Substitutions in a nanobody directed at a Bacillales nucleotidyl transferase domain protein

A phenylalanine projecting from a helix, ringed by binder side chains, was the most distinctive residue of the site. The target was a polymerase nucleotidyl transferase domain-containing protein from Bacillales, and the binder was a 113-residue nanobody (VHH). All structures and binding outcomes described here were computed, and none came from an assay.

Target sequence: MKEIKRLEPLQAATQFIFKHYPHCQGALLAGSVVRGEATHTSDLDIVIFDENFTSSFRESLIEFGWAIEVFAHSLTSYQAFFKSDCKRARPSLPRMISEGIILVDNGIVQSIKKEAAQLLEKGPEKWPEETIRLKRYFISDALDDLIGSSNTGESLFIANTLAYITHEFVLRTNGHWIGDSKWIVRSLNNYNKSFSKEFVEAFEIFYKTGSKVKVIQLVDKVLAPHGGRLFEGFSLGKE

Starting binder sequence: QVQLQESGGGLVQAGGSLRLSCAASGNTISYYVMGWYRQAPGKEREFVAAITVGGNAPYADSVKGRFTISRDNAKNTVYLQMNSLKPEDTAVYYCASAGSAYWGQGTQVTVSS

Folding the sequences together gives this model.
């Protein structure tokens, strides 16, 4: 038993601000609690904006029965995180801010929230053709490794890699944000729920039975609009 | 800079009601989480209620359903409506703002049995 009575999320967040960041210019409660998806192990995510911070930082605390994750920014340092998040197509900070419940707003939080929402609506930068070819090659390489593997332990991790890079490929080539960990399925659902179900079923069958058939079919289906598997004629670094 | 002045405290019989006011000056409260804390003699100061910029109002379990926090941004004032008062509600009640970190001087509430 590891449950300590947790205050209601909003009560915990407001008390936290009063105690630890009473001078902030902006604060939001974010994460699974604002999406209605919190579990007994979920964090309480709090975004802070304070003009006296010289740089962004992160800290973790336990208080009010919560594991609290603080994402702290100056009034401008969040911009670098928006840029890097959007470049990697995993828009963690824009999502937290866009979805967040405003606790404190000394003039800047509403505009940052709108900026975040606009970035999310726009989607990630389009991959150029040379990137698509590179990804096809590495996906094909991982697929061949899975097909040829007779080592169960190796196959588990090859499949994990293949799941990540295949989901990235389908989302990026269709202009959608990608995920990591639990956000892989959430990102696929945002793109196409039918495909998401097919994706999950293919890997579930592999992990439960060792059958590679559905994974192979799924990967080939994903690659087909872009020319299919790639080995011959690929080069990297050649001028 | 925000300055906070509480009023509306006093002596009341159990089951009665009081309305506390917290008048703010120096800056608009619309930017801040505004809240009420209380401190009984010999005890630590404890959270009672808060109201966020977005209008959400969390309450301590001990007062939920009996107390209501509200704000009037035009009057730059926060209120705490206290109903069904109990002797254990006896305390000095402090108004506070987060984002500016100011506290009022407090107003005494005494609930007699």
């Amino acid at each position: 038993m590891k449950e300590i009575k947790r205050l209601e999320p909003l009560q915990a967040a407001t008390q936290f601000i009063f105690k630890h960041y009473p001078h902030c210019q902006g604060a939001l409660l974010a994460g699974s609690v604002v999406r209605g998806e919190a579990t007994h192990t979920s964090d309480l995510d709090i975004v802070i904006f304070d003009e006296n911070f010289t740089s962004s930082f992160r800290e973790s605390l336990i208080e009010f029965g919560w594991a609290i994750e603080v994402f702290a920014h100056s009034l401008t340092s969040y911009q670098a995180f928006f840029k890097s998040d959007c470049k990697r197509a995993r828009p963690s900070l824009p999502r937290m801010i866009s979805e967040g419940i405003i606790l404190v707003d000394n003039g800047i939080v509403q505009s940052i929230k709108k900026e975040a929402a606009q970035l999310l609506e726009k989607g990630p930068e389009k991959w150029p053709e040379e990137t698509i070819r590179l990804k096809r090659y590495f996906i094909s390489d991982a697929l061949d490794d899975l097909i040829g593997s007779s080592n169960t332990g190796e196959s588990l991790f090859i499949a994990n890699t293949l799941a990540y890079i295949t989901h990235e490929f389908v989302l990026r080539t269709n202009g959608h944000w990608i995920g990591d960990s639990k956000w892989i399925v959430r990102s696929l659902n945002n793109y196409n729920k039918s495909f998401s179900k097919e994706f999950v079923e293919a890997f579930e069958i592999f992990y439960k039975t060792g059958s590679k058939v559905k994974v192979i079919q799924l990967v080939d289906k994903v690659l087909a609009p872009h020319g299919g598997r790639l080995f011959e004629g690929f080069s990297l670094g050649k001028e | 800079q925000v300055q906070l002045q509480e009023s509306g405290g006093g002596l009341v019989q159990a089951g009665g009601s009081l309305r506390l006011s917290c008048a703010a000056s120096g800056n608009t409260i619309s930017y801040y989480v505004m809240g009420w804390y209380r401190q009984a003699p010999g005890k630590e100061r404890e959270f009672v209620a808060a109201i966020t910029v977005g209008g959400n109002a969390p309450y301590a379990d001990s007062v939920k359903g009996r107390f209501t926090i509200s704000r009037d941004n035009a009057k730059n004032t926060v209120y705490l409506q206290m109903n069904s008062l109990k002797p254990e509600d006896t305390a000095v009640y402090y108004c506070a703002s987060a984002g500016s970190a100011y506290w009022g001087q407090g107003t005494q509430v005494t609930v007699s049995s």

Residues were numbered sequentially along each chain, without an antibody scheme. In the starting model, the phenylalanine, target F18, lay against binder V33 (CDR1), Y37 (framework), and A96 and A98 (CDR3). CDR2 covered target helix residues L10 and Q11 and strand residues I102 to V104, while the CDR3 backbone hydrogen-bonded to a target loop at P22. Each variant was made from, and compared with, the best design so far, termed the template.

The substitution G54→L placed a branched side chain on a CDR2 glycine that only grazed target I102. The complex was predicted to form far less readily, and the template was kept. No reliable pose emerged, so the contacts could not show why leucine was unfavorable in this background.

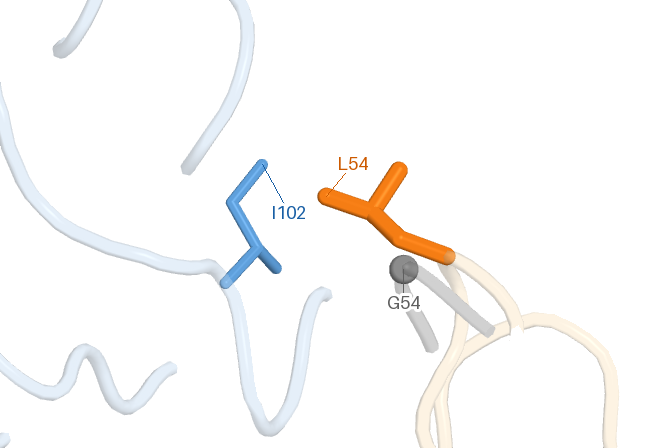
G54→L laid onto the earlier design's pose near target I102, with the old residue in gray, the new side chain in orange and target residues in blue. Here and below, any dashes link polar atoms that lie close in one sampled model; some don't hold up in repeat predictions, and the text doesn't count them.

P58→N replaced a CDR2 proline that rested on target L10 and Q11. The variant was predicted to bind more loosely than the template and was set aside. Its position on the target was uncertain. A flexible, polar asparagine may have been a poor substitute for a rigid, nonpolar ring beside the target leucine.

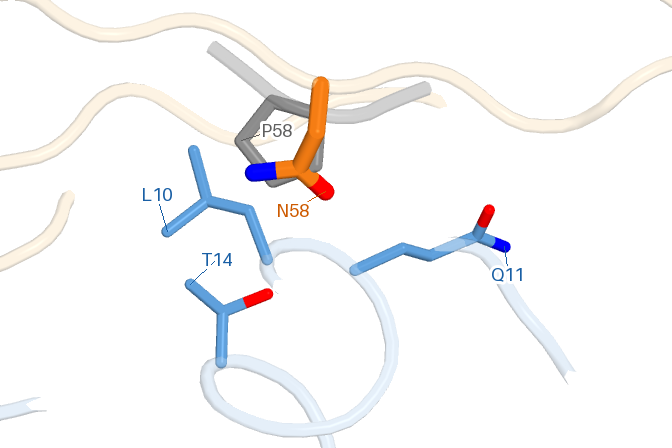
Binder P58→N with target L10, Q11 and T14.

G54→W put a large indole at the glycine that brushed target I102. Computed affinity decreased relative to the template, which was retained. The binder could not be placed with confidence. Because tryptophan cost less than the smaller leucine had, bulk alone seemed an inadequate explanation.

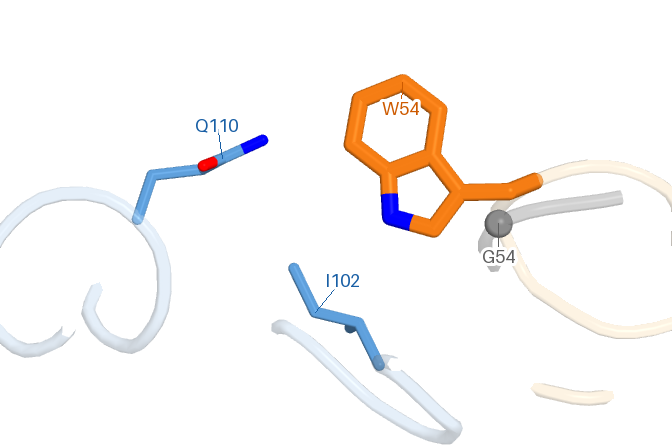
Binder G54→W with target I102 and Q110.

G99→P altered a CDR3 glycine whose backbone hydrogen-bonded to that of target P22. It left the modelled hold on the target much looser and was discarded. No dependable structure resulted. Proline lacks an amide hydrogen and restricts backbone angles, and either property could have disrupted the pairing of the two loops.

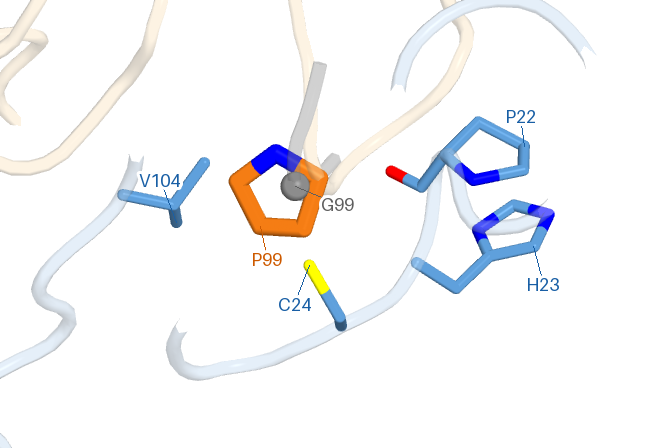
Binder G99→P with target P22, H23, C24 and V104.

G35→S added a small polar side chain to a CDR1 position in marginal contact with target F18. Introduced into the template, it produced a large loss in predicted binding and was not kept. The binding geometry was unresolved, but glycine may have left room for the target's aromatic ring that even serine would crowd.

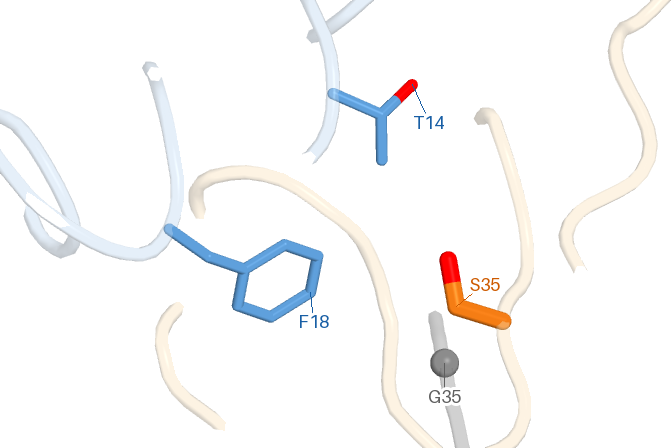
Binder G35→S with target T14 and F18.

S97→T added a methyl group to a CDR3 serine that scarcely reached target F18. Upon this substitution, the complex was expected to form much less readily, so the template stood. No trustworthy pose was available to explain the loss. Branching next to the backbone might have distorted the loop between binder A96 and A98, both of which lay on target F18.

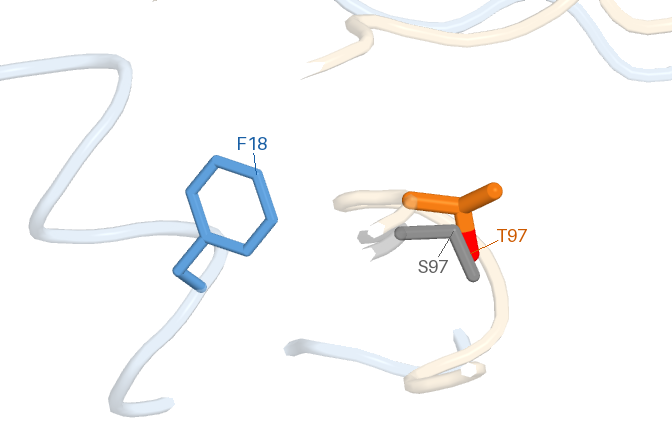
Binder S97→T with target F18.

A96→Y enlarged a CDR3 alanine that sat against target F18. Predicted binding was looser than for the template, and the variant was dropped. The tyrosine still contacted target F18 and also hydrogen-bonded to its backbone. The added bond apparently did not repay the cost of fitting a large ring where a methyl group had sufficed.

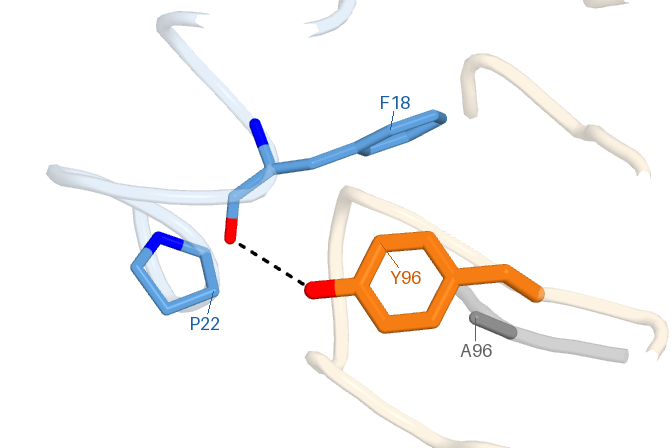
Binder A96→Y with target F18 and P22.

V53→L lengthened a CDR2 valine that lay across target I102, L103 and V104 and shared a backbone hydrogen bond with L103. Modelled affinity decreased sharply, and valine was retained. The variant had no well-defined placement. Valine's compact, β-branched shape favors extended backbones and may have suited the target strand better than the longer leucine.

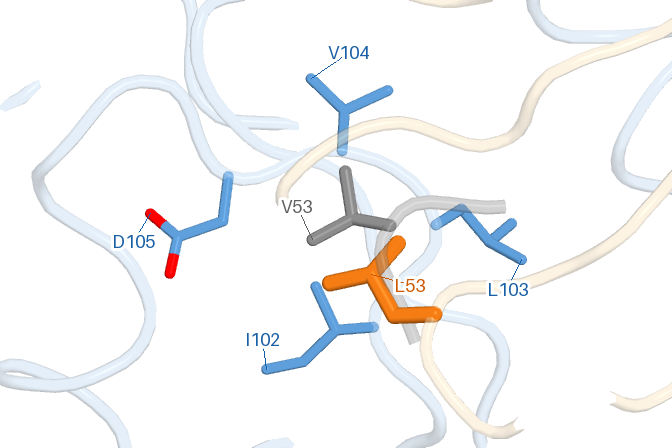
Binder V53→L with target I102, L103, V104 and D105.

T52→S removed a methyl group from the CDR2 threonine that leaned on target L103. This left the binder's predicted hold far looser, and the template was unchanged. The pose was unreliable, but since serine preserved the hydroxyl, the result pointed to a role for threonine's methyl group or branched shape.

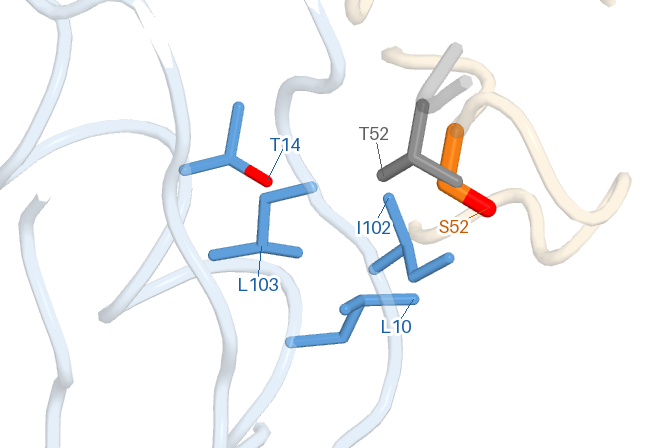
Binder T52→S with target L10, T14, I102 and L103.

A101→G trimmed a CDR3 alanine that touched target P22 and H23 and formed a backbone hydrogen bond with P22. The substitution produced a gain in predicted binding, and this variant became the template. Glycine gave up the packing but kept the hydrogen bond, and neighboring binder S100 gained a backbone hydrogen bond to target H23. A smaller, more flexible residue probably let CDR3 settle more favorably against the target loop.

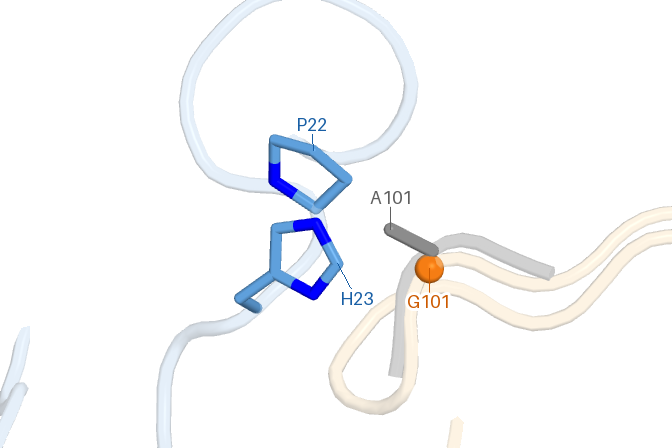
Binder A101→G with target P22 and H23.

T52→G, made in the template now carrying G101, removed the whole side chain that had met target L103. The complex was computed to form less readily, and the substitution was not adopted. Glycine made no persistent target contact. Binder V53 also lost its packing and backbone hydrogen bond with target L103, and binder V33 lost contact with target T14. Together with the serine result, this suggested that threonine helped seat CDR2 on the strand.

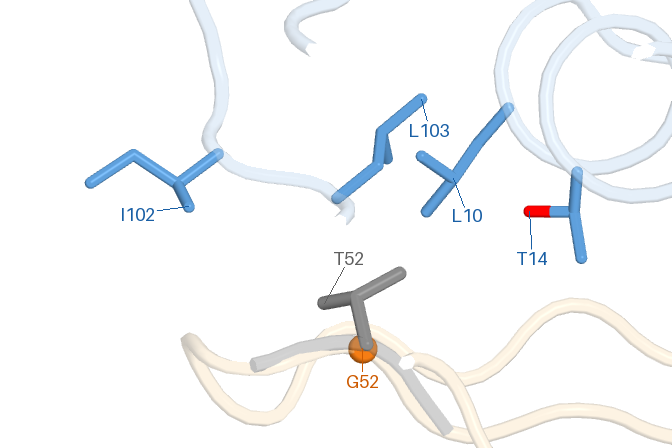
Binder T52→G with target L10, T14, I102 and L103.

G101→F placed an aromatic ring on the glycine whose backbone bonded to target P22. The variant was predicted to be far looser than the template, so glycine stayed. No convincing arrangement of the complex was found. The order of preference, glycine over alanine and far over phenylalanine, was consistent with a position that needed flexibility or had little room.

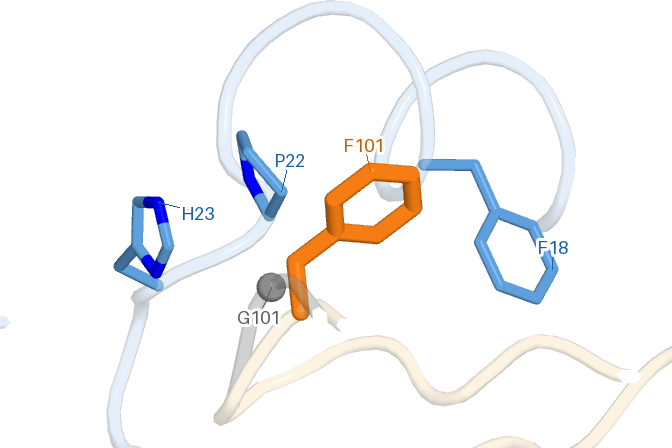
Binder G101→F with target F18, P22 and H23.

V33→L extended a CDR1 valine that contacted target T14, F18 and L103. Predicted affinity increased greatly, and the variant, carrying V33→L + A101→G, became the template. Leucine kept target T14 and F18 and reached I17 in place of L103, while binder A50 gained contact with T14. Binder A98 lost a contact with target I17, and backbone hydrogen bonds disappeared between binder V53 and target L103 and between binder S100 and target P22. Fuller nonpolar packing against the helix probably outweighed these losses.

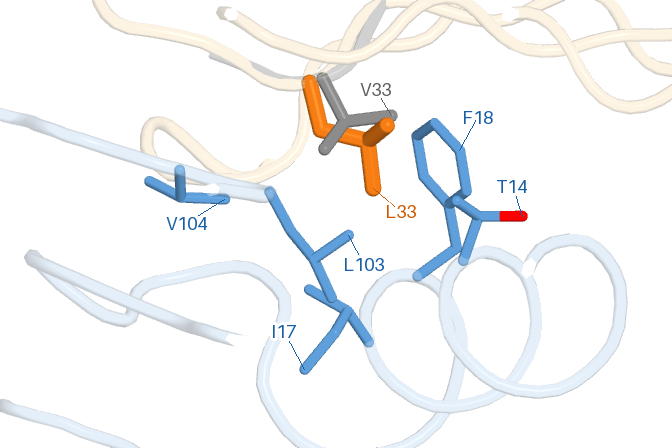
Binder V33→L with target T14, I17, F18, L103 and V104.

G54→L was revisited in this template, where the glycine again only skimmed target I102. It left the modelled hold about as it was and was not carried forward. Leucine now lay against target I102, without evident benefit. The contrast with its earlier large penalty suggested that tolerance here depended on the rest of the interface, although the influences of binder L33 and G101 were not separated.

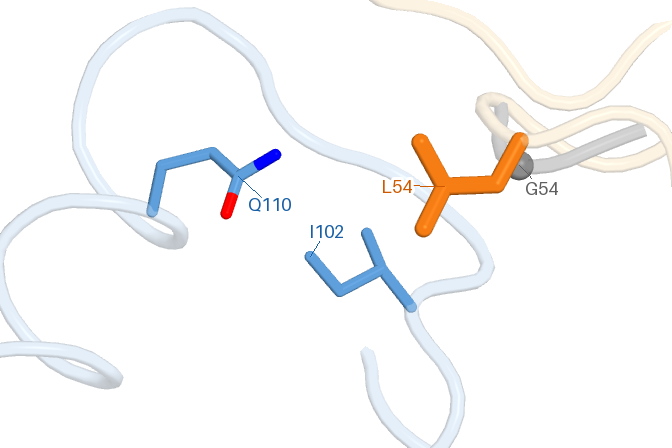
Binder G54→L with target I102 and Q110.

A98→H replaced a CDR3 alanine resting on target F18 with a larger, polar ring. Introduced into the template, it produced a large loss in computed binding and was rejected. Histidine hydrogen-bonded to the backbone of target Y21, P22 and C24 and contacted P22, H23, C24 and V104. However, it no longer lay on F18, and the backbone hydrogen bonds from binder S100 to target H23 and from binder G101 to target P22 were lost. The new interactions appeared to displace a more favorable arrangement of CDR3.

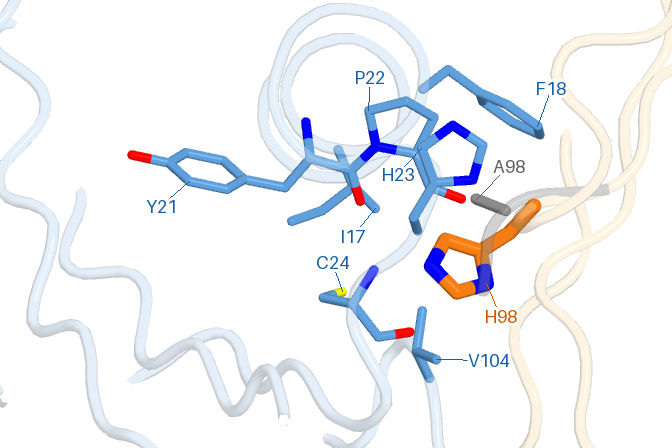
Binder A98→H with target I17, F18, Y21, P22, H23, C24 and V104.

L33→G removed the CDR1 side chain that spanned target T14, I17 and F18. Upon this substitution, the complex was predicted to form far less readily, and leucine was kept. Glycine made only glancing contact with target F18, L103 and V104, probably leaving a gap against the helix. This agreed with the preference for leucine over the shorter valine.

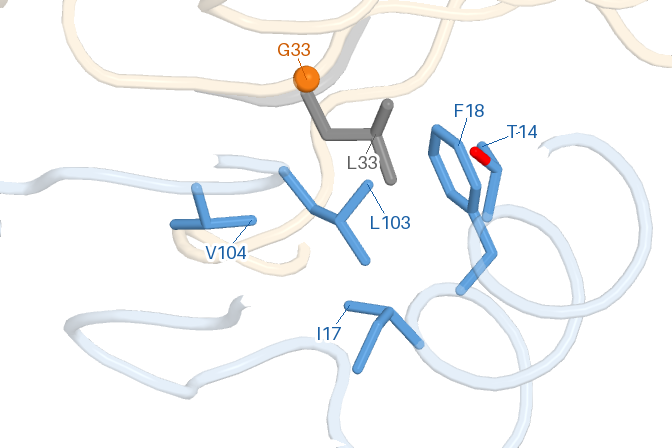
Binder L33→G with target T14, I17, F18, L103 and V104.

The best design overall carried V33→L + A101→G. It was predicted to bind far better than the starting nanobody, and its interface was modelled with confidence.

Final binder sequence: QVQLQESGGGLVQAGGSLRLSCAASGNTISYYLMGWYRQAPGKEREFVAAITVGGNAPYADSVKGRFTISRDNAKNTVYLQMNSLKPEDTAVYYCASAGSGYWGQGTQVTVSS

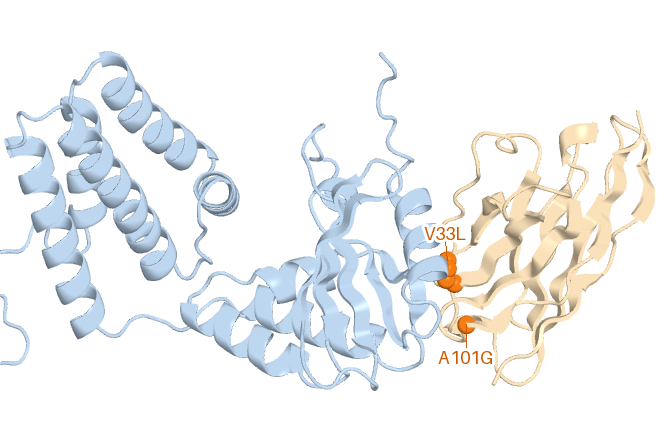
The whole final complex, with the target in pale blue, the binder in pale orange and the substitutions V33→L + A101→G as orange spheres.

Taken together, the predictions favored a binder that surrounded target F18 with closely fitted nonpolar surface. Leucine was the best residue tried at binder position 33, where it reached target T14, I17 and F18, whereas nearby binder G35, A96, S97 and A98 were better left small. Along the target strand, the models preferred β-branched T52 and V53 in the binder, and they preferred binder P58 to asparagine against target L10 and Q11. At the target's P22 and H23 loop, they favored backbone hydrogen bonds from binder G99, S100 and G101, with glycine at both ends.

Other contacts in the final model were not tested by substitution. These joined binder Y31 to target D105 and N106, Y37 to target F18, F47 to target Q11 and Q15, A50 to target T14 and N56 to target L10, and included a salt bridge from binder D61 to target K5.

The predictions argued against shortening binder residues 33 or 52, placing proline at 99, or introducing rings at 96, 98 or 101, and a large side chain at 54 was at best neutral. Side chains that added hydrogen bonds at 96 and 98 still lowered predicted binding. The favored binder filled the space against the helix with an aliphatic side chain and kept the contacting residues of CDR3 small enough for its backbone to meet the target loop.